# Designing a minibinder for a Bacillaceae CheW-like domain-containing protein

Target sequence: MRKKGHKYLVFYTSEEQFAININDIVIIEKVDCEQGDRFDKRIRKVNSYPDCIEGVFAYKRRIIPIVEFEYFLSGRKMIRHEENKIIIIKGKEIDYGILVSDVHSIIELQPDTFVHLYKEHPILMTEKHGEIYIIPDLEDILSAKDMRDIFRNIKNDKSY

Starting binder: MTIEEELEIIRQPLNAFLGAVYEKMKAAGASDEELEEVAEYLAKKHRNVMRIKRNGLERKYAQQ

The predicted pose of the binder on its target:
Amino acid sequence: MRKKGHKYLVFYTSEEQFAININDIVIIEKVDCEQGDRFDKRIRKVNSYPDCIEGVFAYKRRIIPIVEFEYFLSGRKMIRHEENKIIIIKGKEIDYGILVSDVHSIIELQPDTFVHLYKEHPILMTEKHGEIYIIPDLEDILSAKDMRDIFRNIKNDKSY
Amino acid sequence: MTIEEELEIIRQPLNAFLGAVYEKMKAAGASDEELEEVAEYLAKKHRNVMRIKRNGLERKYAQQ
Repeated sequence: MRKKGHKYLVFYTSEEQFAININDIVIIEKVDCEQGDRFDKRIRKVNSYPDCIEGVFAYKRRIIPIVEFEYFLSGRKMIRHEENKIIIIKGKEIDYGILVSDVHSIIELQPDTFVHLYKEHPILMTEKHGEIYIIPDLEDILSAKDMRDIFRNIKNDKSY
Repeated sequence: MTIEEELEIIRQPLNAFLGAVYEKMKAAGASDEELEEVAEYLAKKHRNVMRIKRNGLERKYAQQ
């Protein structure tokens, strides 16, 4: 009542729903579904570690690594469908993208309701109107080392 | 510390969080049928969060 909520984008994998602050989002892109073995024709496959990297995405003269988010979380390959989305997230050094099953809505959440389940790498959770949301740690998805390794592999592969 | 020991660290706080959600729905006047659905939803959330944490820990230790 007395506190204004912050705006969060709700998105989900096959098993869970998540929320991230809209101020952390650069853009949301609908996947460009093509026949074949790719989620999006704009994503170029790279052979890099970690194995959750779907590929790299060229956006406004930048090379942006794309993480398959469900695989990152659970080790299970995401199911392709036309509602899949790419969310470009503001990173510390460079932006990165997550490939998700779908995006739902923007809701207001109050960060003082967030519950920390583990101090070292907190799993943040909150509830609103009976729905539970996981707040991912956006700095924990790709480390600085992961980013350096990805760009090293791209540089050594002259087809980029 | 083992993966099982780390998972136990989050088990009690997770149980407390989910239990508070259940009690909130009950206090808000949820019917017995609605509470049964809430309990099932919360059980699924518990399993999924524990699996996500386990997978994250397995990835962390495989990289060491």

All structures here are computed, and each change in binding reflects how a model rates that variant's interface, with nothing measured.

## The binder face near target I132

What does Y41F do in the binder's second helix?

Prediction: The swap is computed to be unfavorable. Binder Y41 hydrogen-bonds to target E131 and the backbone of target I132. Phenylalanine still rests against I132 but has no hydroxyl to make those bonds, and binder K45 also loses contact with I132. These losses alone do not establish the cause. The starting design remains the running best.

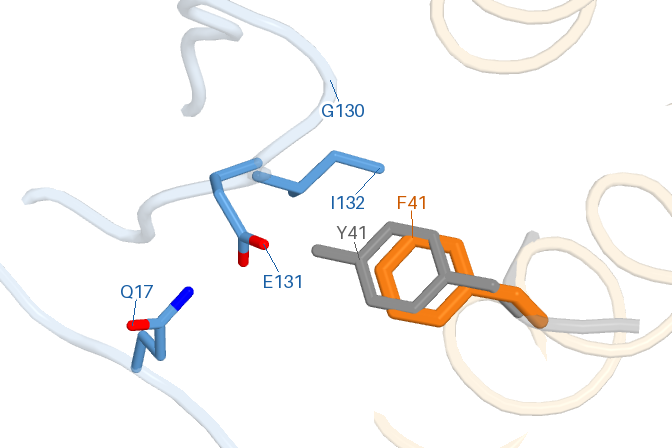
Y41F beside target E131 and I132, with the old side chain in gray, the new one in orange and target residues in blue. Throughout, dashed lines are the polar contacts of just the one model drawn; a bond that most other predictions lack is treated as absent in the text.

How does L18F, in the first helix, fare?

Prediction: This mutant comes out behind and is dropped. Binder L18 only grazes target I132, whereas phenylalanine presses against both M125 and I132. Elsewhere, binder L42 gains contact with I132, but binder K24 and K45 lose their packing against target E127 and I132, respectively. The larger ring may disturb the fit of its neighbors.

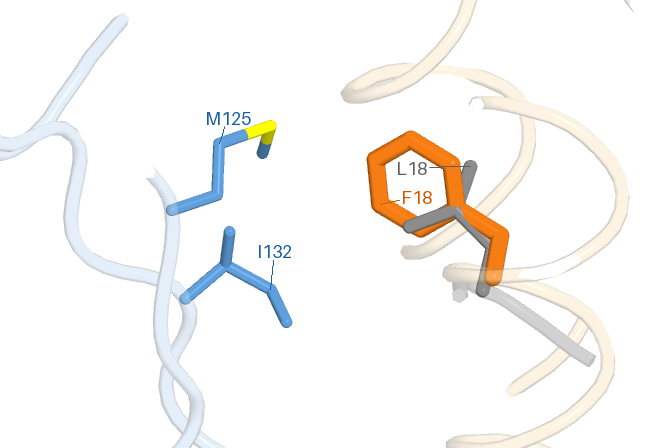
L18F with target M125 and I132.

What happens next door with F17L?

Prediction: The modelled interface deteriorates sharply. Binder F17 lies against target V115, M125, T126 and I132. The leucine mutant has no reliable pose, so its contacts cannot be read. A smaller side chain probably cannot cover this mostly nonpolar patch, and F17 stays.

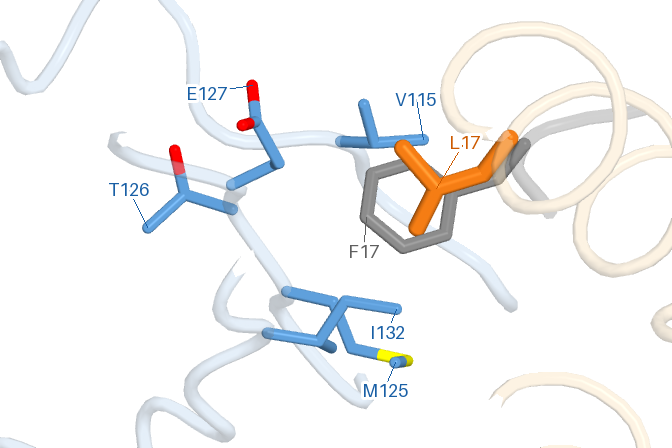
F17L with target V115, M125, T126 and I132.

## The second helix and the middle of the first

What is the effect of N55H, toward the end of the second helix?

Prediction: The mutant outperforms the starting design in silico and becomes the running best. Binder N55 sits against target L73 and S74 and hydrogen-bonds to the L73 backbone. Histidine keeps the packing but bonds to the backbone of target F72 and G75 instead. Its ring seems well suited to the end of this target helix, where backbone groups are available to a polar partner.

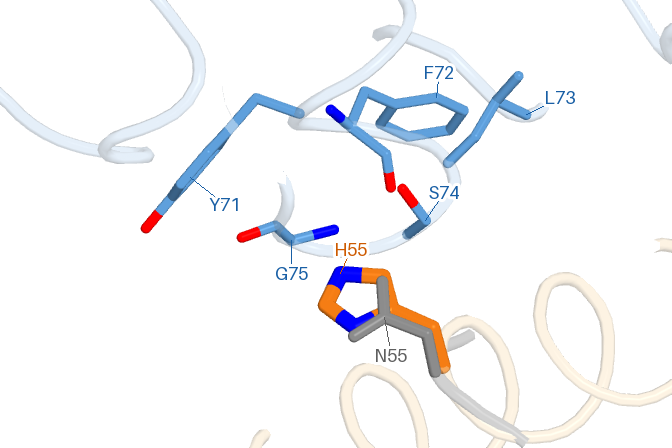
N55H with target F72, L73, S74 and G75.

How does F17S compare with the running best?

Prediction: It comes out far behind and is set aside. Of the target patch that binder F17 covers, serine merely brushes V115. Binder K24 and V49 also lose their packing against target E127 and M125. Together with the leucine result, this suggests that a large aromatic ring here supports the surrounding interface.

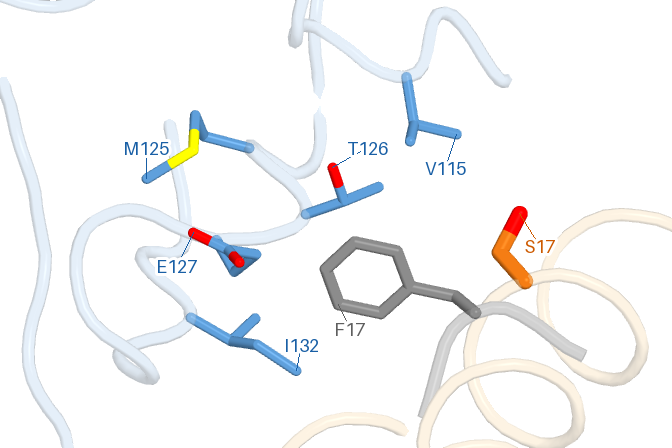
F17S with target V115, M125, T126 and I132.

What does I52E do in the second helix?

Prediction: This swap is computed to be strongly unfavorable, so I52 stays. Binder I52 leans on target L73, while the glutamate mutant cannot be placed with confidence. A plausible reason is the cost of taking a charged group out of water and setting it against a leucine.

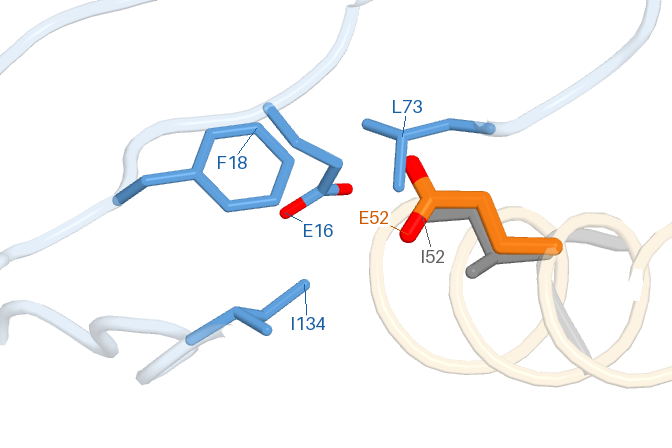
I52E, laid onto the earlier design's pose, with target E16, F18, L73 and I134.

What about K53F, one position along?

Prediction: The modelled interface improves, and the running best now carries N55H/K53F. Just before this swap, binder K53 touches target I123 and hydrogen-bonds to the backbone of target H121. Phenylalanine gives up those contacts and settles against target L117 and H121. Covering these side chains with a nonpolar group appears to be worth more than the lysine's bond.

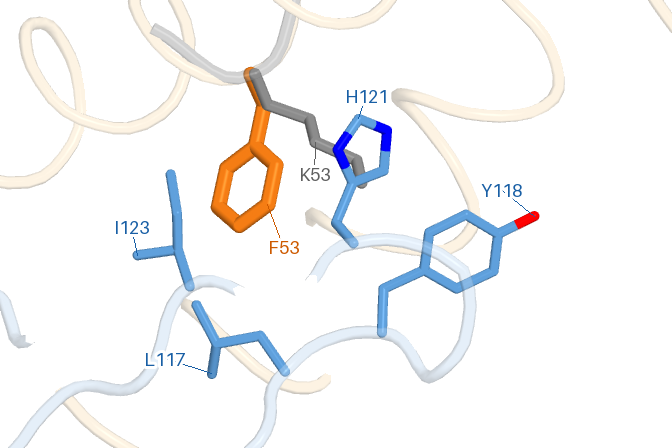
K53F with target L117, H121 and I123.

How does I52W fare?

Prediction: It underperforms the running best in silico and is not kept. Tryptophan retains the isoleucine's contact with target L73 and also reaches target I134, so the contacts do not explain the decline. Considered alongside I52E, the result suggests that this site prefers a nonpolar side chain of moderate size.

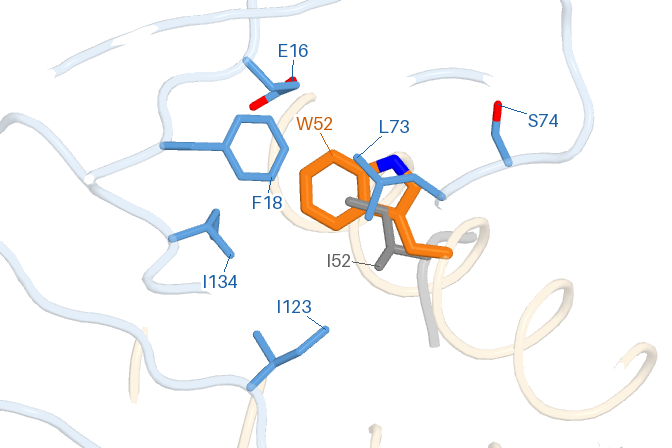
I52W with target L73 and I134.

## The first helix beside target L117

What follows from L14R?

Prediction: The swap is predicted to be very harmful and is discarded. Both leucine and arginine at binder position 14 touch target L117, so no lost contact accounts for it. The likely problem is chemical, since arginine brings a strongly polar, charged group to a nonpolar surface.

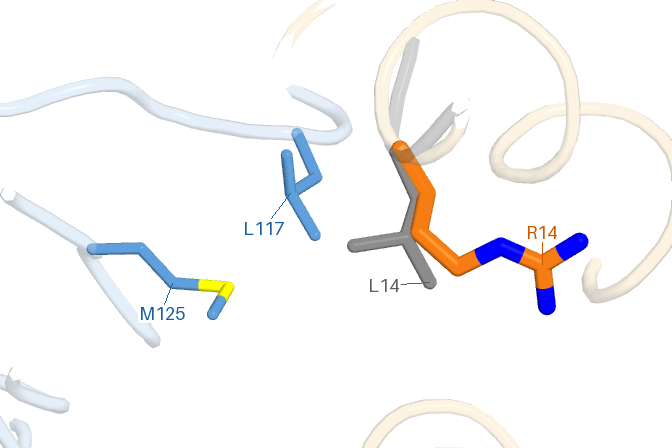
L14R with target L117 and M125.

And what does L14F do at the same position?

Prediction: This one comes out about level, and the running best keeps L14. Phenylalanine holds on to target L117 and adds contact with M125, while binder P13 slips away from L117. The position seems to accept a larger side chain that stays nonpolar, though with no net gain.

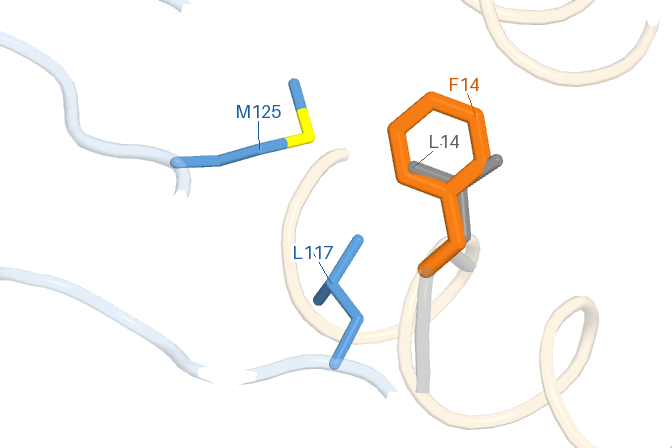
L14F with target L117 and M125.

## Contacts along the second helix

How does Y41T affect the running best?

Prediction: The swap is computed to be harmless but brings no advantage, so it is not carried forward. Threonine has no lasting contact with the target, giving up the tyrosine's bonds to E131 and I132 along with its packing. Binder V21 now touches target I132 and may compensate. The tyrosine's hydrogen bonds thus look dispensable in this design, which leaves the Y41F setback, seen in the starting design, without a clear explanation.

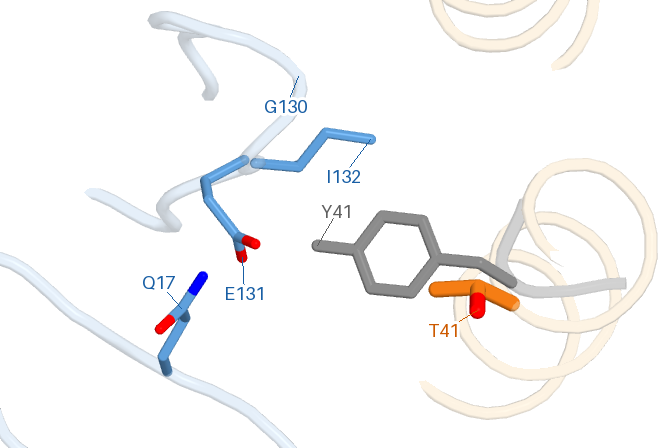
Y41T with target G130, E131 and I132.

What about I10V/Y41R, with one swap in each helix?

Prediction: The modelled interface is essentially unchanged, and neither swap is kept. Valine at binder position 10 lies against target Y118, as isoleucine does. Arginine at 41 loses the tyrosine's contacts and only skims target G130, while binder V21 again meets target I132. The pair is tolerated, but its individual effects cannot be separated.

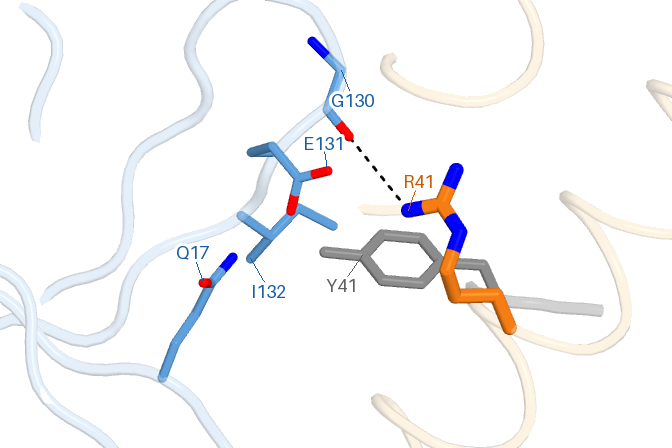
Y41R with target G130, E131 and I132.

What does R59M do near the binder's C-terminus?

Prediction: The mutant performs about as well as the running best, which retains R59. The arginine rests on target F72 and hydrogen-bonds to its backbone, whereas methionine finds no stable partner. Binder H55 also loses its bond to F72, while binder N48 gains one to the backbone of target E15. The arginine's contacts appear to add little overall.

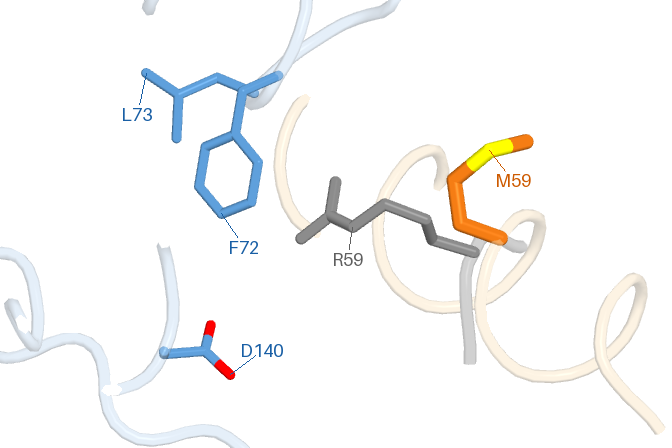
R59M with target F72 and L73.

## Around the target's L117 loop

What is the result of L14Q?

Prediction: The mutant falls far behind, and L14 stays. Glutamine still touches target L117, but it replaces a hydrocarbon surface with a polar amide. Since uncharged glutamine and charged arginine both do badly where phenylalanine is tolerated, polarity is the likely problem at binder position 14.

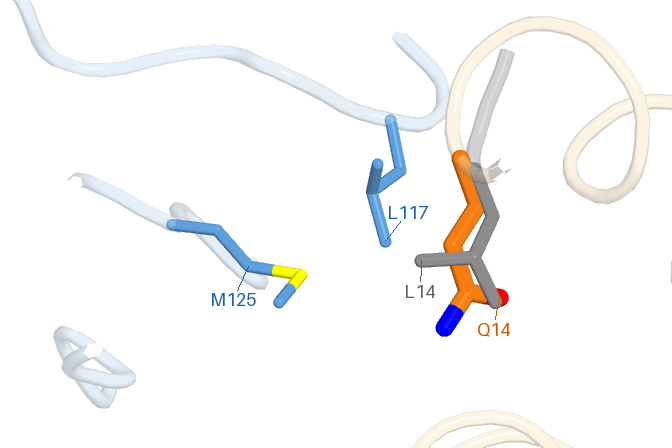
L14Q with target L117 and M125.

How does M25Q/F53M, which changes both helices, fare?

Prediction: The pair is computed to be favorable, and this mutant becomes the running best. Binder M53 keeps the phenylalanine's contacts with target L117 and H121 and adds I123, perhaps because its flexible chain follows the surface more closely. Binder Q25 lightly touches target E127, H129 and G130, where methionine only grazed G130. Binder K24 loses its packing against E127. Neither swap is tested alone, so the credit belongs to the pair.

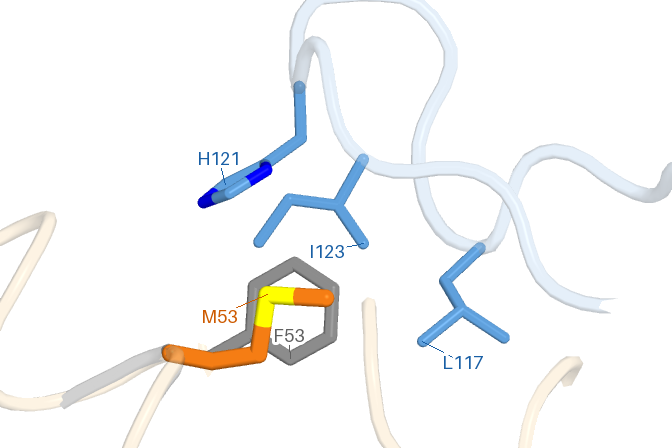
F53M with target L117, H121 and I123.

What does I9E/P13K do early in the first helix?

Prediction: These swaps are computed to be neutral together and are not adopted. Binder E9 takes over the isoleucine's contact with target Y118, and binder K13 takes over the proline's contact with target L117. These positions may be exposed enough for the side-chain stems to touch the target while the charges stay in water.

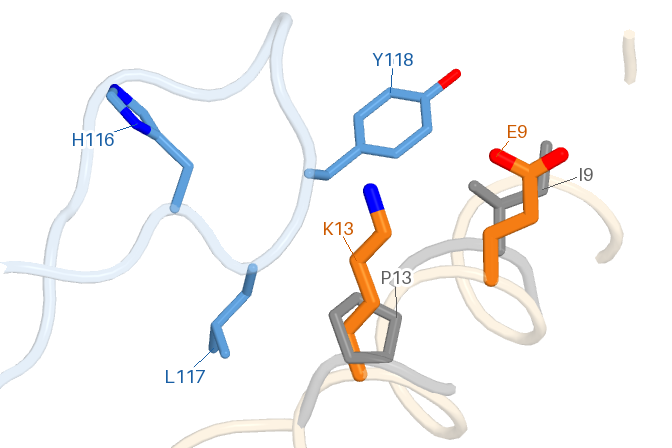
I9E/P13K with target H116, L117 and Y118.

## The interface as a whole

The best design overall carries M25Q/K53M/N55H. It comes out far ahead of the starting binder in the prediction, with a confidently modelled interface.

Final binder: MTIEEELEIIRQPLNAFLGAVYEKQKAAGASDEELEEVAEYLAKKHRNVMRIMRHGLERKYAQQ

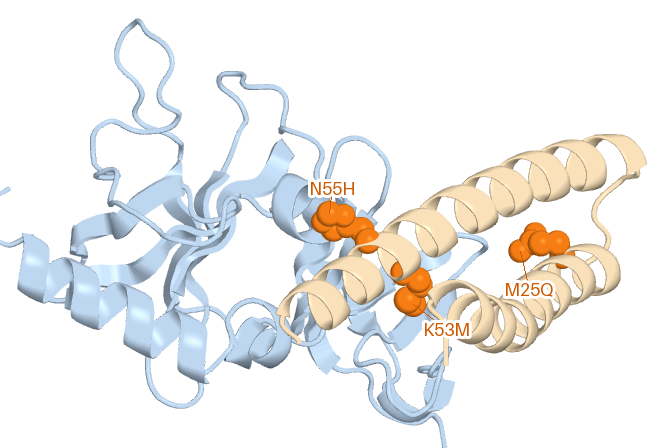
The final complex, with the target in pale blue, the binder in pale orange and the side chains that differ from the start as orange spheres.

What does this target want from a binder?

The predictions favor a nonpolar core with closely matched shapes. Binder position 17 does best with phenylalanine over target V115, M125, T126 and I132. Position 14 calls for a nonpolar partner for target L117, either leucine or phenylalanine. Position 52 favors isoleucine, although its contact with target L73 is no longer evident in the final model.

At binder position 53, the predictions favor a nonpolar side chain against target L117 and H121: phenylalanine beats lysine, and methionine paired with Q25 does better still. At 55 they favor histidine, which packs against target L73 and S74 while bonding to the nearby backbone.

Binder position 59 tolerates methionine, positions 9 and 13 accept charges as a pair, and 41 accepts threonine, or arginine alongside I10V. The predictions weigh against phenylalanine at 18 or 41 and tryptophan at 52. They weigh most heavily against a smaller side chain at 17, a polar one at 14 and a negative charge at 52.